# Mutating an antibody against a cold-shock protein

The target is a cold-shock protein from Ideonella sakaiensis: MTMPSDRLVANELQQGTVARLNPGAGFGYVRDAEGRHSYIFVIGRALKHSQARTLTVGKAVRFRVSGQGRVDELVVA

The starting binder is an antibody Fv: VH: QVQLVQSGAEVVKPGASVKVSCKASGYTFTKYGIHWVRQAPGQGLEWIGSIDPEFRFTNYAQKFQGRATLTVDTSISTAYMELSRLRSDDTAVYYCTRGPDDESYYGPVWGKGTTVTVSS VL: DIVMTQTPLSLSVTPGQPASISCKSSQSVLHDYGNVSLSWYLQKPGQSPQSLIYKTSNRASGVPDRFSGSGSGTDFTLKISRVEAEDVGVYYCGQIYVLTLTFGSGTKVEIK

Predicted starting complex, target first:
């Protein structure tokens, strides 16, 4: 029996894509794999500035959302 | 040409609500955030909050959390700011302004302001 | 929370002379992949604010080149190389970080 797994339960990283970048204001949005929801992430907090330089719109990423609907961890897939 | 056209002046009583509109033209409305800023007589600029028209993500100054509500109607390229439980110290000129986009370096554009007077 | 401190609070300038306005932020906020971004606005008497400078040093459309912005980290400066009568008003610095906009307290510029 495999353990139950839900992409939004237990705060696991989920799949997504970069939907928008605003590097001048220090943020972006990621969209979940189903394309239903988008979440804000803060450059320098959800990921390091050096990692953010590799991001482009459409890039595959993995991310976790906090209880406030903000990305608290984002990694390049 | 980029414009933000705001609704007309309002005179309201304490305890009431007011809803100010900001109609955008000359650009793709969903591409830019809308910020709301007010200025009481003789005072500086005070940020109220912002809304992203595409994703509807909102952010509010702590002072306005629970009293201000920002919405958009993308079909008519219009943003709204509603402020509830008005007090006399909410008398101010209320501005909408467009933030910079995520792909360009254009500066913000400002509406002309909407005077809201809270009077018994 | 970021606090923006402007100095001076008021400035009386002889026409044709330079003016300089300082804006200091309480925290260094890295934007644009590690660059710091700050805006300047002018509010002329009886008018809404207008954009002068965005992203620290870029002039908004229609802004004369006698206006220049500079700075990094927490320290930013607006310079007017030769103040003219139409430059009278209150100057604000402002910083957008994420979806928050923070303003300085303003600098009133007058002609003497």
């Amino acid at each position: 029996m495999t353990m139950p797994s839900d992409r939004l339960v237990a705060n696991e990283l989920q799949q997504g894509t970069v939907a928008r970048l605003n590097p001048g204001a220090g943020f972006g949005y990621v969209r979940d794999a189903e394309g239903r929801h988008s979440y804000i992430f803060v450059i320098g907090r959800a990921l390091k500035h050096s990692q953010a330089r590799t991001l482009t719109v459409g890039k595959a990423v993995r991310f976790r959302v906090s209880g406030q609907g903000r990305v608290d961890e984002l990694v390049v897939a | 040409q980029v414009q933000l056209v705001q609704s007309g002046a309002e005179v309201v009583k304490p305890g009431a609500s007011v809803k100010v509109s900001c109609k955008a033209s000359g650009y793709t409305f969903t591409k830019y955030g809308i910020h709301w800023v007010r200025q009481a007589p003789g005072q500086g600029l005070e940020w109220i909050g912002s809304i992203d028209p595409e994703f509807r993500f909102t952010n509010y100054a702590q002072k306005f959390q629970g009293r201000a509500t920002l919405t958009v109607d993308t079909s008519i390229s219009t943003a709204y700011m509603e402020l509830s439980r008005l007090r006399s110290d909410d008398t101010a000129v209320y501005y909408c302004t467009r933030g910079p986009d995520d792909e360009s370096y254009y500066g913000p554009v400002w509406g002309k302001g909407t005077t809201v007077t809270v009077s018994s | 929370d970021i606090v923006m401190t402007q100095t001076p609070l008021s400035l009386s300038v002889t026409p044709g002379q330079p003016a300089s306005i300082s804006c200091k932020s309480s925290q260094s906020v890295l934007h644009d992949y590690g660059n710091v971004s700050l805006s300047w606005y002018l509010q002329k008497p009886g008018q809404s604010p207008q954009s002068l400078i965005y992203k620290t040093s870029n002039r908004a459309s229609g802004v004369p080149d006698r206006f220049s912005g500079s700075g990094s980290g927490t320290d930013f400066t607006l310079k007017i190389s030769r103040v003219e009568a139409e430059d009278v008003g209150v100057y604000y610095c402002g910083q957008i970080y994420v979806l928050t906009l923070t303003f300085g307290s303003g600098t009133k510029v007058e002609i003497k």

Antibody residues are marked HC (heavy chain) or LC (light chain) and numbered sequentially along each chain. Unmarked residues belong to the target.

The site spans strands bearing R20, N22, F27, Y29 and I40, a helical turn at P23–A25, a helix bearing H49 and R53, and nearby loops. At the start, CDR-H2 covers R20, Y29 and I40, while CDR-H3 meets L21 and N22. CDR-L1 lies against the turn and helix, and CDR-L3 reaches A25, F27, I40 and V42.

Every structure and change in binding here comes from computation, with nothing measured. Each trial mutates the baseline, the best design so far.

## Trial 1: HC F57->Y

What does adding a hydroxyl to this CDR-H2 ring do?

Prediction: Computed binding goes up. Phenylalanine rests against I40. Tyrosine keeps that contact, adds Y29 and hydrogen-bonds to the backbone of G69, suggesting that a polar tip suits the edge of this hydrophobic patch. HC Y57 joins the baseline.

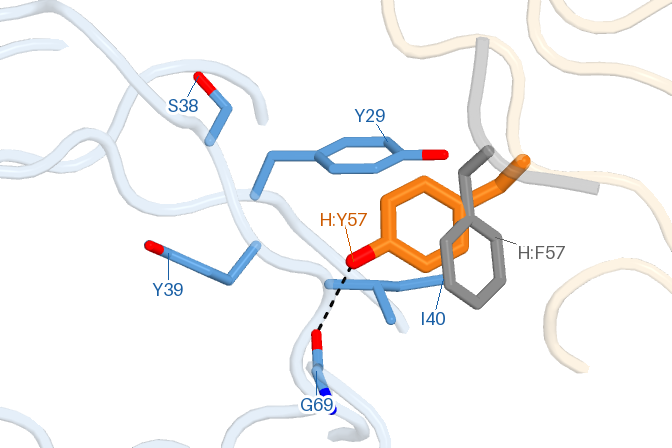
HC F57->Y near Y29, I40 and G69, with the old side chain gray, the new one orange and target residues blue. Throughout, dashed lines are the polar contacts of just the one model drawn; the discussion ignores those that don't recur across predictions.

## Trial 2: HC D52->F

Can an aromatic ring replace this CDR-H2 acid?

Prediction: Computed binding goes down sharply. The aspartate forms a salt bridge with R20, and both touches and hydrogen-bonds to Y29. Phenylalanine can make neither polar bond, which may be why no reliable complex emerges.

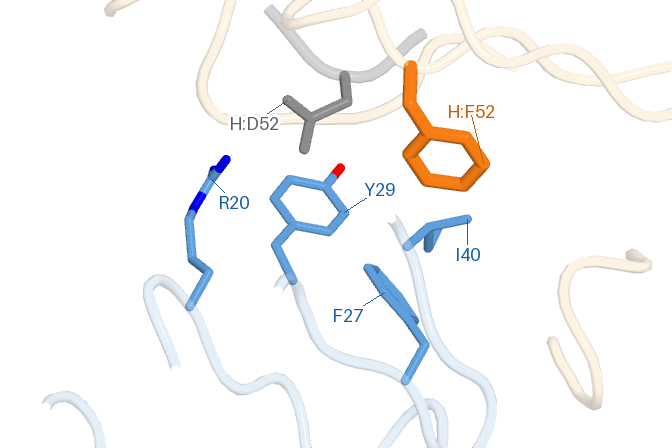
HC D52->F near R20, F27 and Y29.

## Trial 3: HC D52->L

How about leucine, which is closer to aspartate in shape?

Prediction: This is very harmful, and the binder finds no dependable placement. Since both hydrophobic replacements fare badly, lost polar chemistry beside R20 and Y29 is a likelier cause than bulk alone. HC D52 stays.

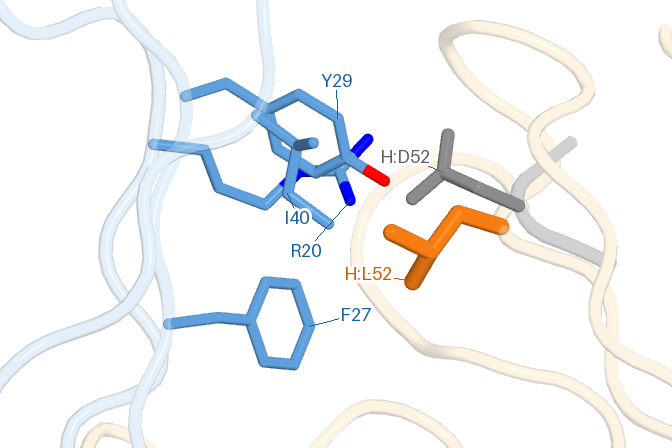
HC D52->L laid onto the earlier pose, near R20 and Y29.

## Trial 4: HC T30->N + HC D52->S + LC D32->N

What happens with three small, neutral polar replacements?

Prediction: Computed binding falls steeply, leaving the pose uncertain. In the baseline, the HC T30 backbone bonds to R20, and LC D32 grazes P23 and R53. Serine cannot reproduce the HC D52 salt bridge, a plausible cause, though the mutations are not separated.

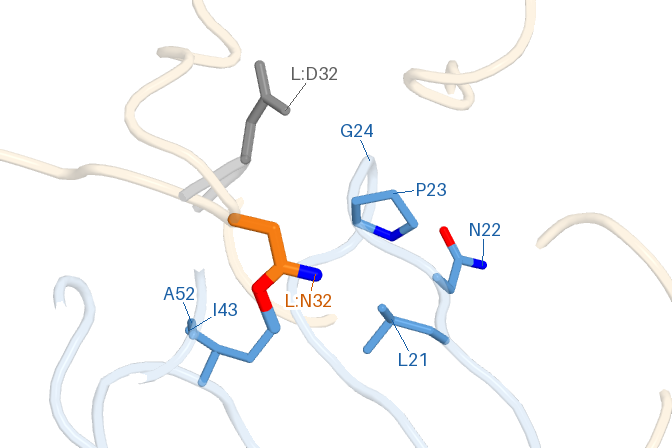
LC D32->N near P23, G24 and A52.

## Trial 5: HC F55->Y + LC D32->N + LC Y97->S

How does a second CDR-H2 tyrosine fare alongside two LC mutations?

Prediction: The set is strongly harmful. Before mutation, HC F55 lies against R20, Y29 and S38, while both LC residues touch the target only lightly. With no trustworthy structure for the variant, the cause stays open.

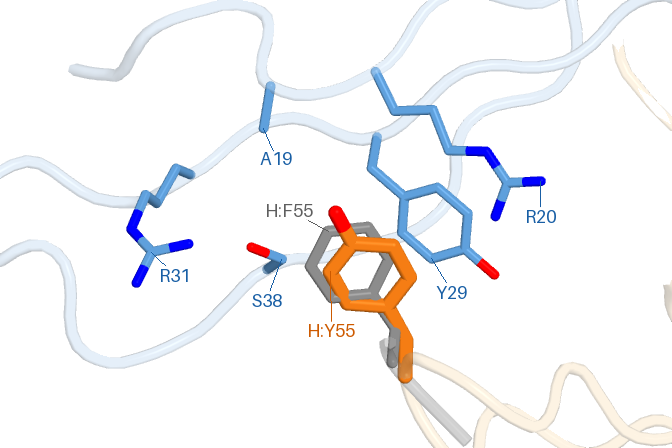
HC F55->Y near R20, Y29 and S38.

## Trial 6: HC G33->I + HC D101->S + HC E103->D + LC S37->Q

What comes of mutating CDR-H1, CDR-H3 and CDR-L1 together?

Prediction: Computed binding goes up substantially. LC S37 only skims G24, whereas the longer glutamine hydrogen-bonds to N22, pairs backbones with G24 and nestles against G24 and A25. HC S101 bonds to R20, where the aspartate merely brushed N22.

Two positions without steady contacts also engage: HC D103 pairs backbones with L21 and meets P23, and HC I33 just reaches F27. Elsewhere, HC Y57 gains Y39 and LC L99 loses F27. The new hydrogen bonds probably help, but no single mutation can take credit. All four enter the baseline.

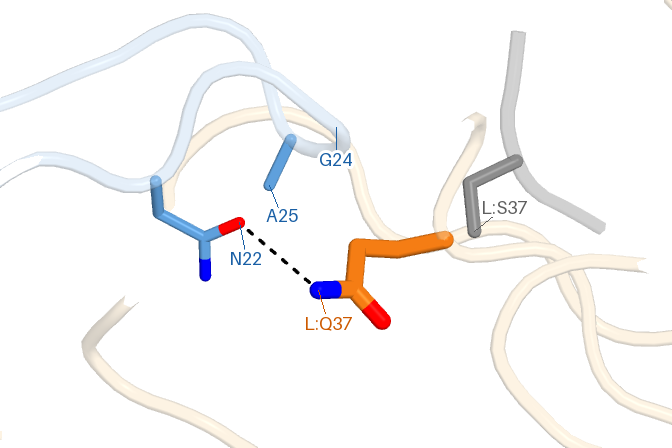
LC S37->Q near N22, G24 and A25, with the old binder laid onto the new pose.

## Trial 7: HC T30->G + HC D52->L + LC Q37->T + LC V98->I

Can the updated baseline accommodate these four mutations?

Prediction: Computed binding drops heavily, with no credible pose. HC D52->L is already very harmful alone in an earlier baseline. Threonine may also be too short to reach N22 as LC Q37 does, and isoleucine adds bulk where LC V98 fits against F27 and V42.

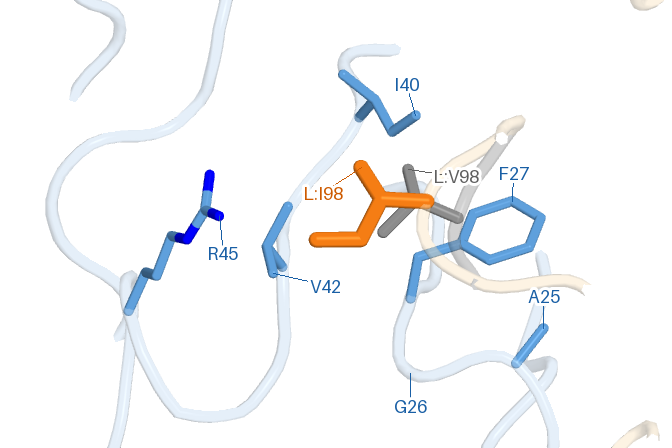
LC V98->I laid onto the earlier pose, near A25, F27 and V42.

## Trial 8: HC Y57->N + LC N35->D + LC Q37->E

What if a ring becomes an amide and two amides become acids?

Prediction: The combination does major harm. HC N57 hydrogen-bonds to Y29 but gives up the tyrosine's packing and its bonds to the I40 and G69 backbones. LC E37 stays against G24 and A25 without bonding to N22 or G24, while LC D35 still only grazes G24. CDR-H3 loses bonds to R20 and L21 too, so the damage may have several sources.

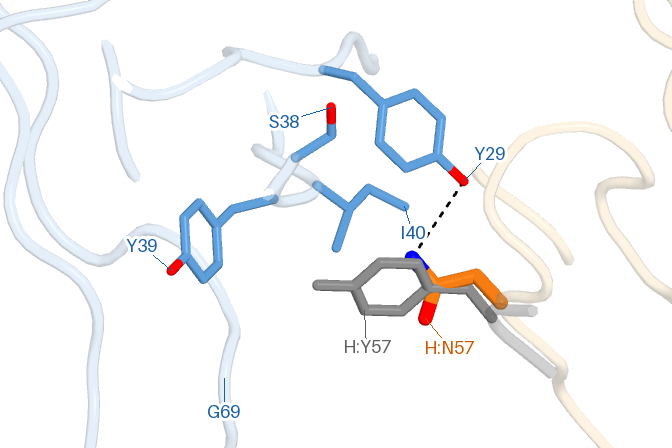
HC Y57->N near Y29, I40 and G69.

## Trial 9: HC D102->T

Does threonine suit this CDR-H3 position?

Prediction: Computed binding goes down a long way. Aspartate only brushes R20, L21 and N22, while threonine presses against L21, N22 and P23. The binder moves, however, and hydrogen bonds vanish from HC T30 and HC S101 to R20, and from HC P100 to N22. Closer local packing apparently comes at the neighbors' expense.

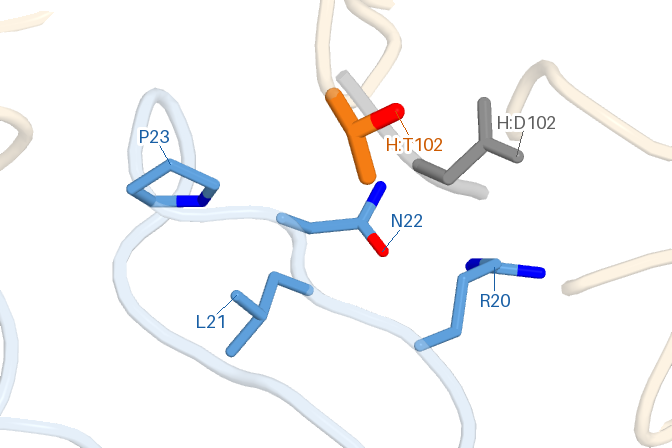
HC D102->T near R20, L21, N22 and P23.

## Trial 10: HC T30->L

What does a larger, nonpolar side chain do in CDR-H1?

Prediction: It is harmful, though less severely. The backbone hydrogen bond to R20 fades to a faint contact, and HC Y57 loses Y39. A side chain can influence where its backbone sits, so the effect may be indirect.

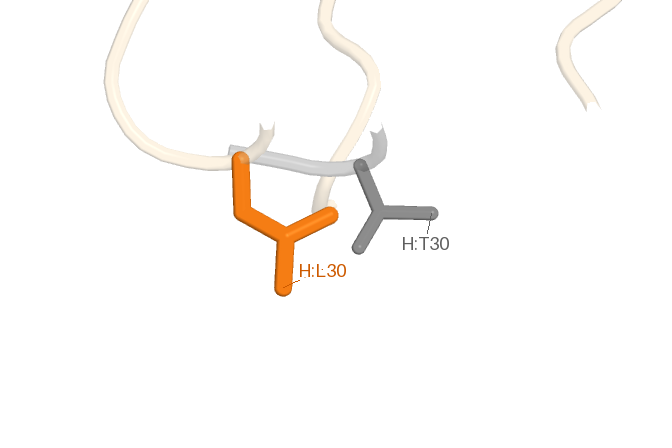
HC T30->L, with no target residue close enough to draw.

## Trial 11: HC I33->F + HC D52->H + HC F55->G + HC Y57->R

How does the HC respond to a broad change of chemistry?

Prediction: Computed binding plunges, and no convincing complex forms. HC D52, HC F55 and HC Y57 all contact Y29 in the baseline, so replacing them together probably dismantles that patch. The effect of enlarging HC I33 beside F27 cannot be separated out.

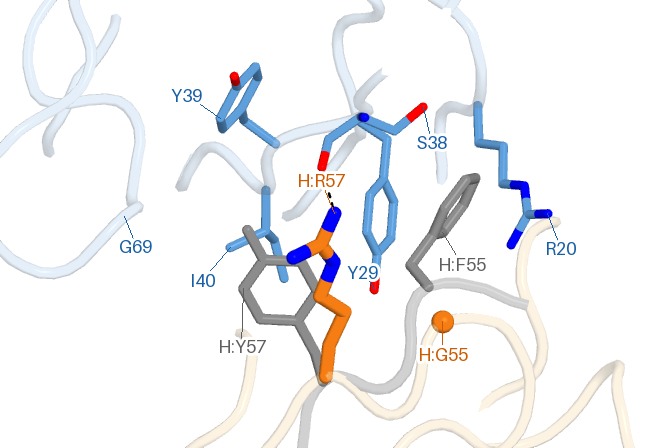
HC Y57->R + HC F55->G near R20, Y29, S38 and I40.

## Trial 12: LC Y97->I

Can isoleucine stand in for this CDR-L3 ring?

Prediction: The swap is very harmful. Tyrosine lightly touches A25, G26, V42 and R45, and isoleucine retains only A25. The antibody repositions, losing the HC T30 bond to R20 and the HC Y57 contact with Y39 and bond to I40. Such light contacts hardly explain the large loss, but the ring may help orient the binder.

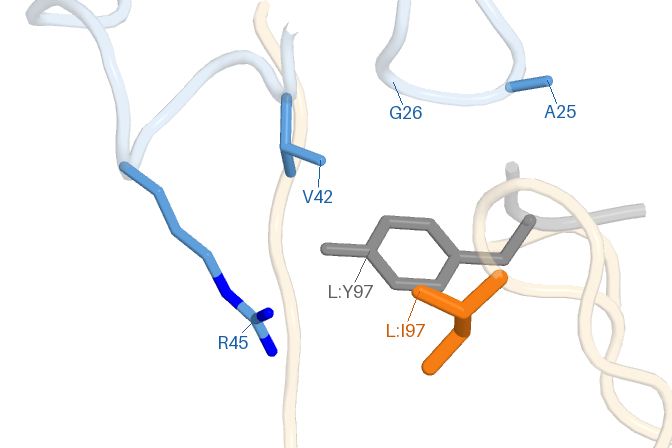
LC Y97->I near A25, G26, V42 and R45.

## Trial 13: HC D52->G + HC D103->L + LC I96->Q + LC Y97->S

What follows from replacing two HC acids and making CDR-L3 more polar?

Prediction: Computed binding is far lower, and the pose is unresolved. Glycine cannot supply the HC D52 side-chain bond to Y29, and serine removes the LC Y97 ring. Both are suspects, though the changes at HC D103, beside L21 and P23, and LC I96, beside G24 and A25, may contribute.

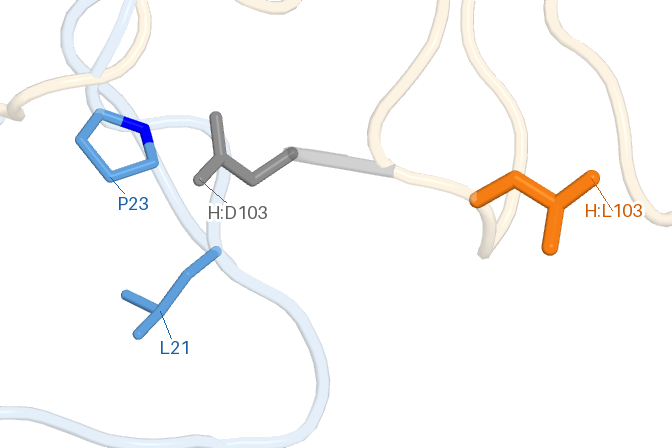
HC D103->L laid onto the earlier pose, near L21 and P23.

## Trial 14: HC T30->I + LC D32->S + LC Y33->N + LC L99->G

How do smaller LC side chains fare with an HC isoleucine?

Prediction: Together they are severely harmful, yielding no reliable placement. In the baseline, LC Y33 lies against P23 and R53 and bonds to the H49 backbone, while LC L99 covers I40. Shrinking both plausibly strips away useful packing, though neither is tested alone.

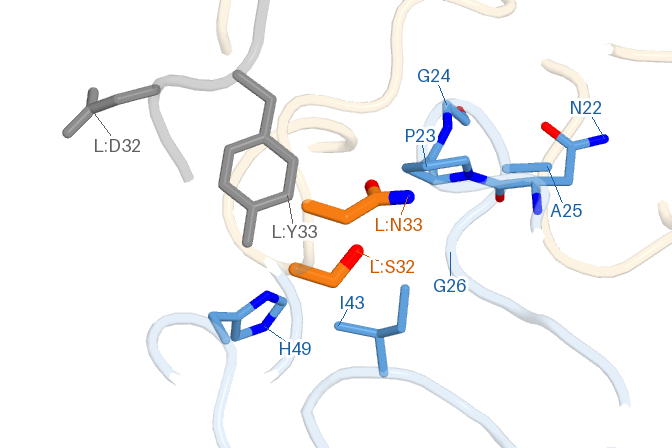
LC Y33->N + LC D32->S laid onto the earlier pose, near P23, G24 and H49.

## Trial 15: HC F55->I + LC L30->K + LC I96->V

What happens when three hydrophobic residues change shape or charge?

Prediction: Computed binding goes down markedly. HC I55 keeps Y29 but loses S38, and neighboring HC Y57 loses Y39 and its bonds to I40 and G69. LC K30 gives up leucine's contact with G24, while LC V96 remains marginal. The HC F55 ring may brace its neighbor, but this trial cannot isolate that.

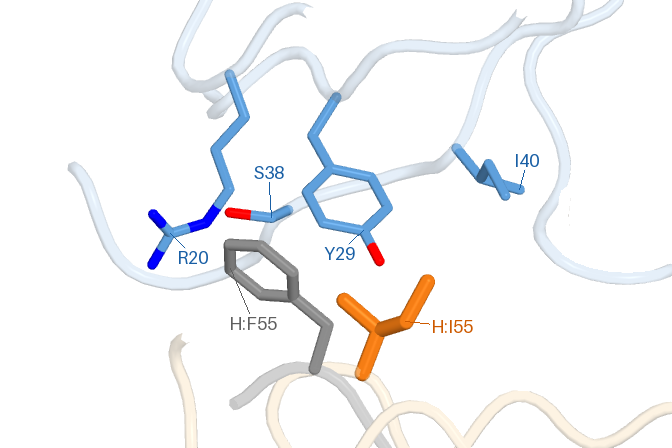
HC F55->I near R20, Y29 and S38.

## Trial 16: HC E54->Q + HC D102->Y + LC V36->S + LC V98->F

What do two new rings and two neutral polar residues bring?

Prediction: They bring a large fall in computed binding, with no believable pose. Glutamine removes the charge behind the HC E54 salt bridge to R20. Phenylalanine may crowd F27 and V42, where LC V98 sits, and HC D102 has already proved sensitive.

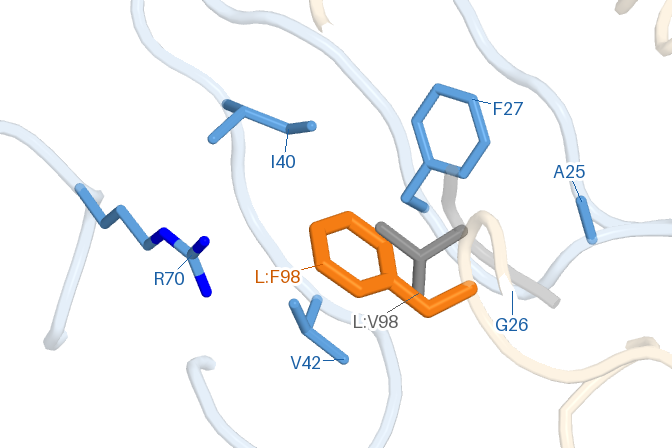
LC V98->F near A25, F27 and V42.

## Trial 17: HC F55->P + HC D102->H + LC Y33->I

What is the effect of swapping two aromatics and an acid?

Prediction: The trio is strongly harmful. HC H102 gains a bond to the L21 backbone and packing against L21 and P23, but HC P100 loses its bond to N22, as with HC D102->T. HC P55 drops S38, and HC Y57 again loses Y39 and its I40 bond. LC I33 meets A52 and R53 but gives up P23 and the H49 bond. The losses seem to outweigh the gains.

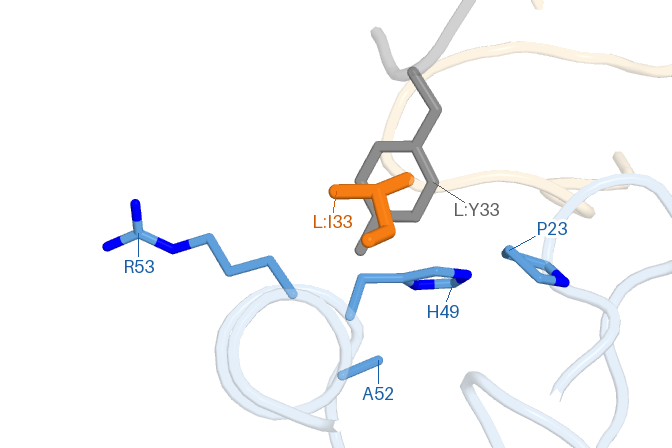
LC Y33->I near P23, H49, A52 and R53.

## Trial 18: LC H31->Y + LC V36->P + LC I96->M

How do a tyrosine, a proline and a methionine fare in the LC loops?

Prediction: The set is helpful. LC Y31 settles against H49, whereas histidine only skimmed R53. Flexible LC M96 fits against A25 and F27, where isoleucine grazed G24 and A25. LC P36, like valine, scarcely meets G24. HC Y57 gains P4, although HC T30 and HC S101 lose their bonds to R20. Better packing probably compensates, and all three mutations are kept.

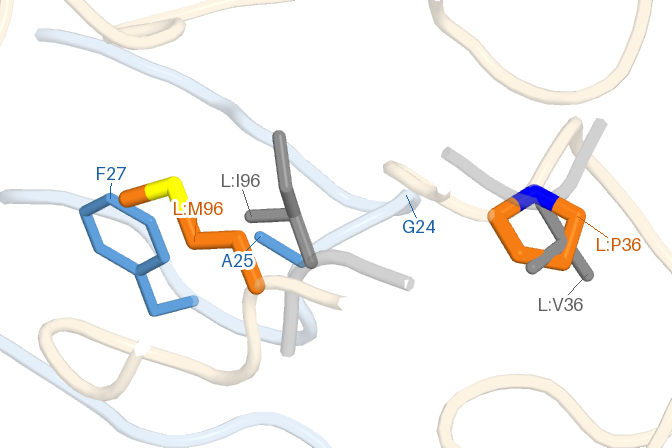
LC I96->M + LC V36->P near G24, A25 and F27.

## The final design

The best design combines trials 1, 6 and 18: VH: QVQLVQSGAEVVKPGASVKVSCKASGYTFTKYIIHWVRQAPGQGLEWIGSIDPEFRYTNYAQKFQGRATLTVDTSISTAYMELSRLRSDDTAVYYCTRGPSDDSYYGPVWGKGTTVTVSS VL: DIVMTQTPLSLSVTPGQPASISCKSSQSVLYDYGNPQLSWYLQKPGQSPQSLIYKTSNRASGVPDRFSGSGSGTDFTLKISRVEAEDVGVYYCGQMYVLTLTFGSGTKVEIK

Its computed binding is far above the start, and its interface is modelled with confidence.

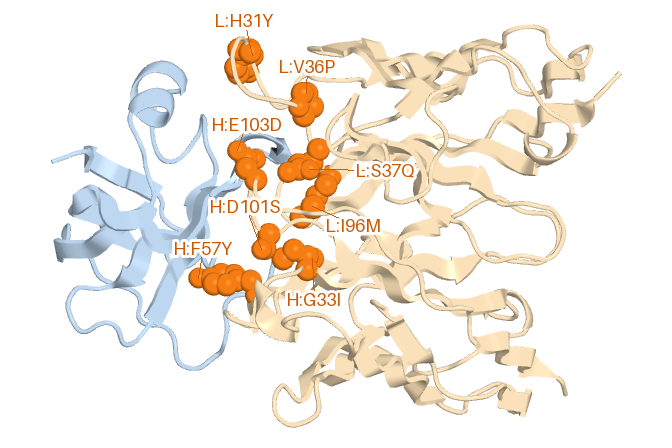
The final complex, with the target pale blue, the binder pale orange and side chains that differ from the start as orange spheres.

## What this target wants

Around R20 and Y29, the predictions favor acids beside aromatics. HC D52 and HC E54 form salt bridges with R20, and HC F55 covers R20, Y29 and S38. Tyrosine at HC 57 combines packing against Y29, Y39, I40 and the target's N-terminus with bonds to the I40 and G69 backbones.

Along N22–A25, they favor hydrogen bonds from the LC Q37 amide and the backbones of HC P100 and LC V98. Hydrophobic LC M96, LC V98 and LC L99 cover F27, I40 and V42 between them. At the helix, LC Y31 meets H49, while LC Y33 and acidic LC D32 engage R53. Support for most of these choices comes from grouped mutations.

The single mutations argue against hydrophobic residues at HC 52, leucine at HC 30, threonine at HC 102 and isoleucine at LC 97. HC D102 and LC Y97 touch the target only lightly, yet those replacements displace the binder and sharply lower predicted binding, so a sparse contact is no sign that a position is free to change.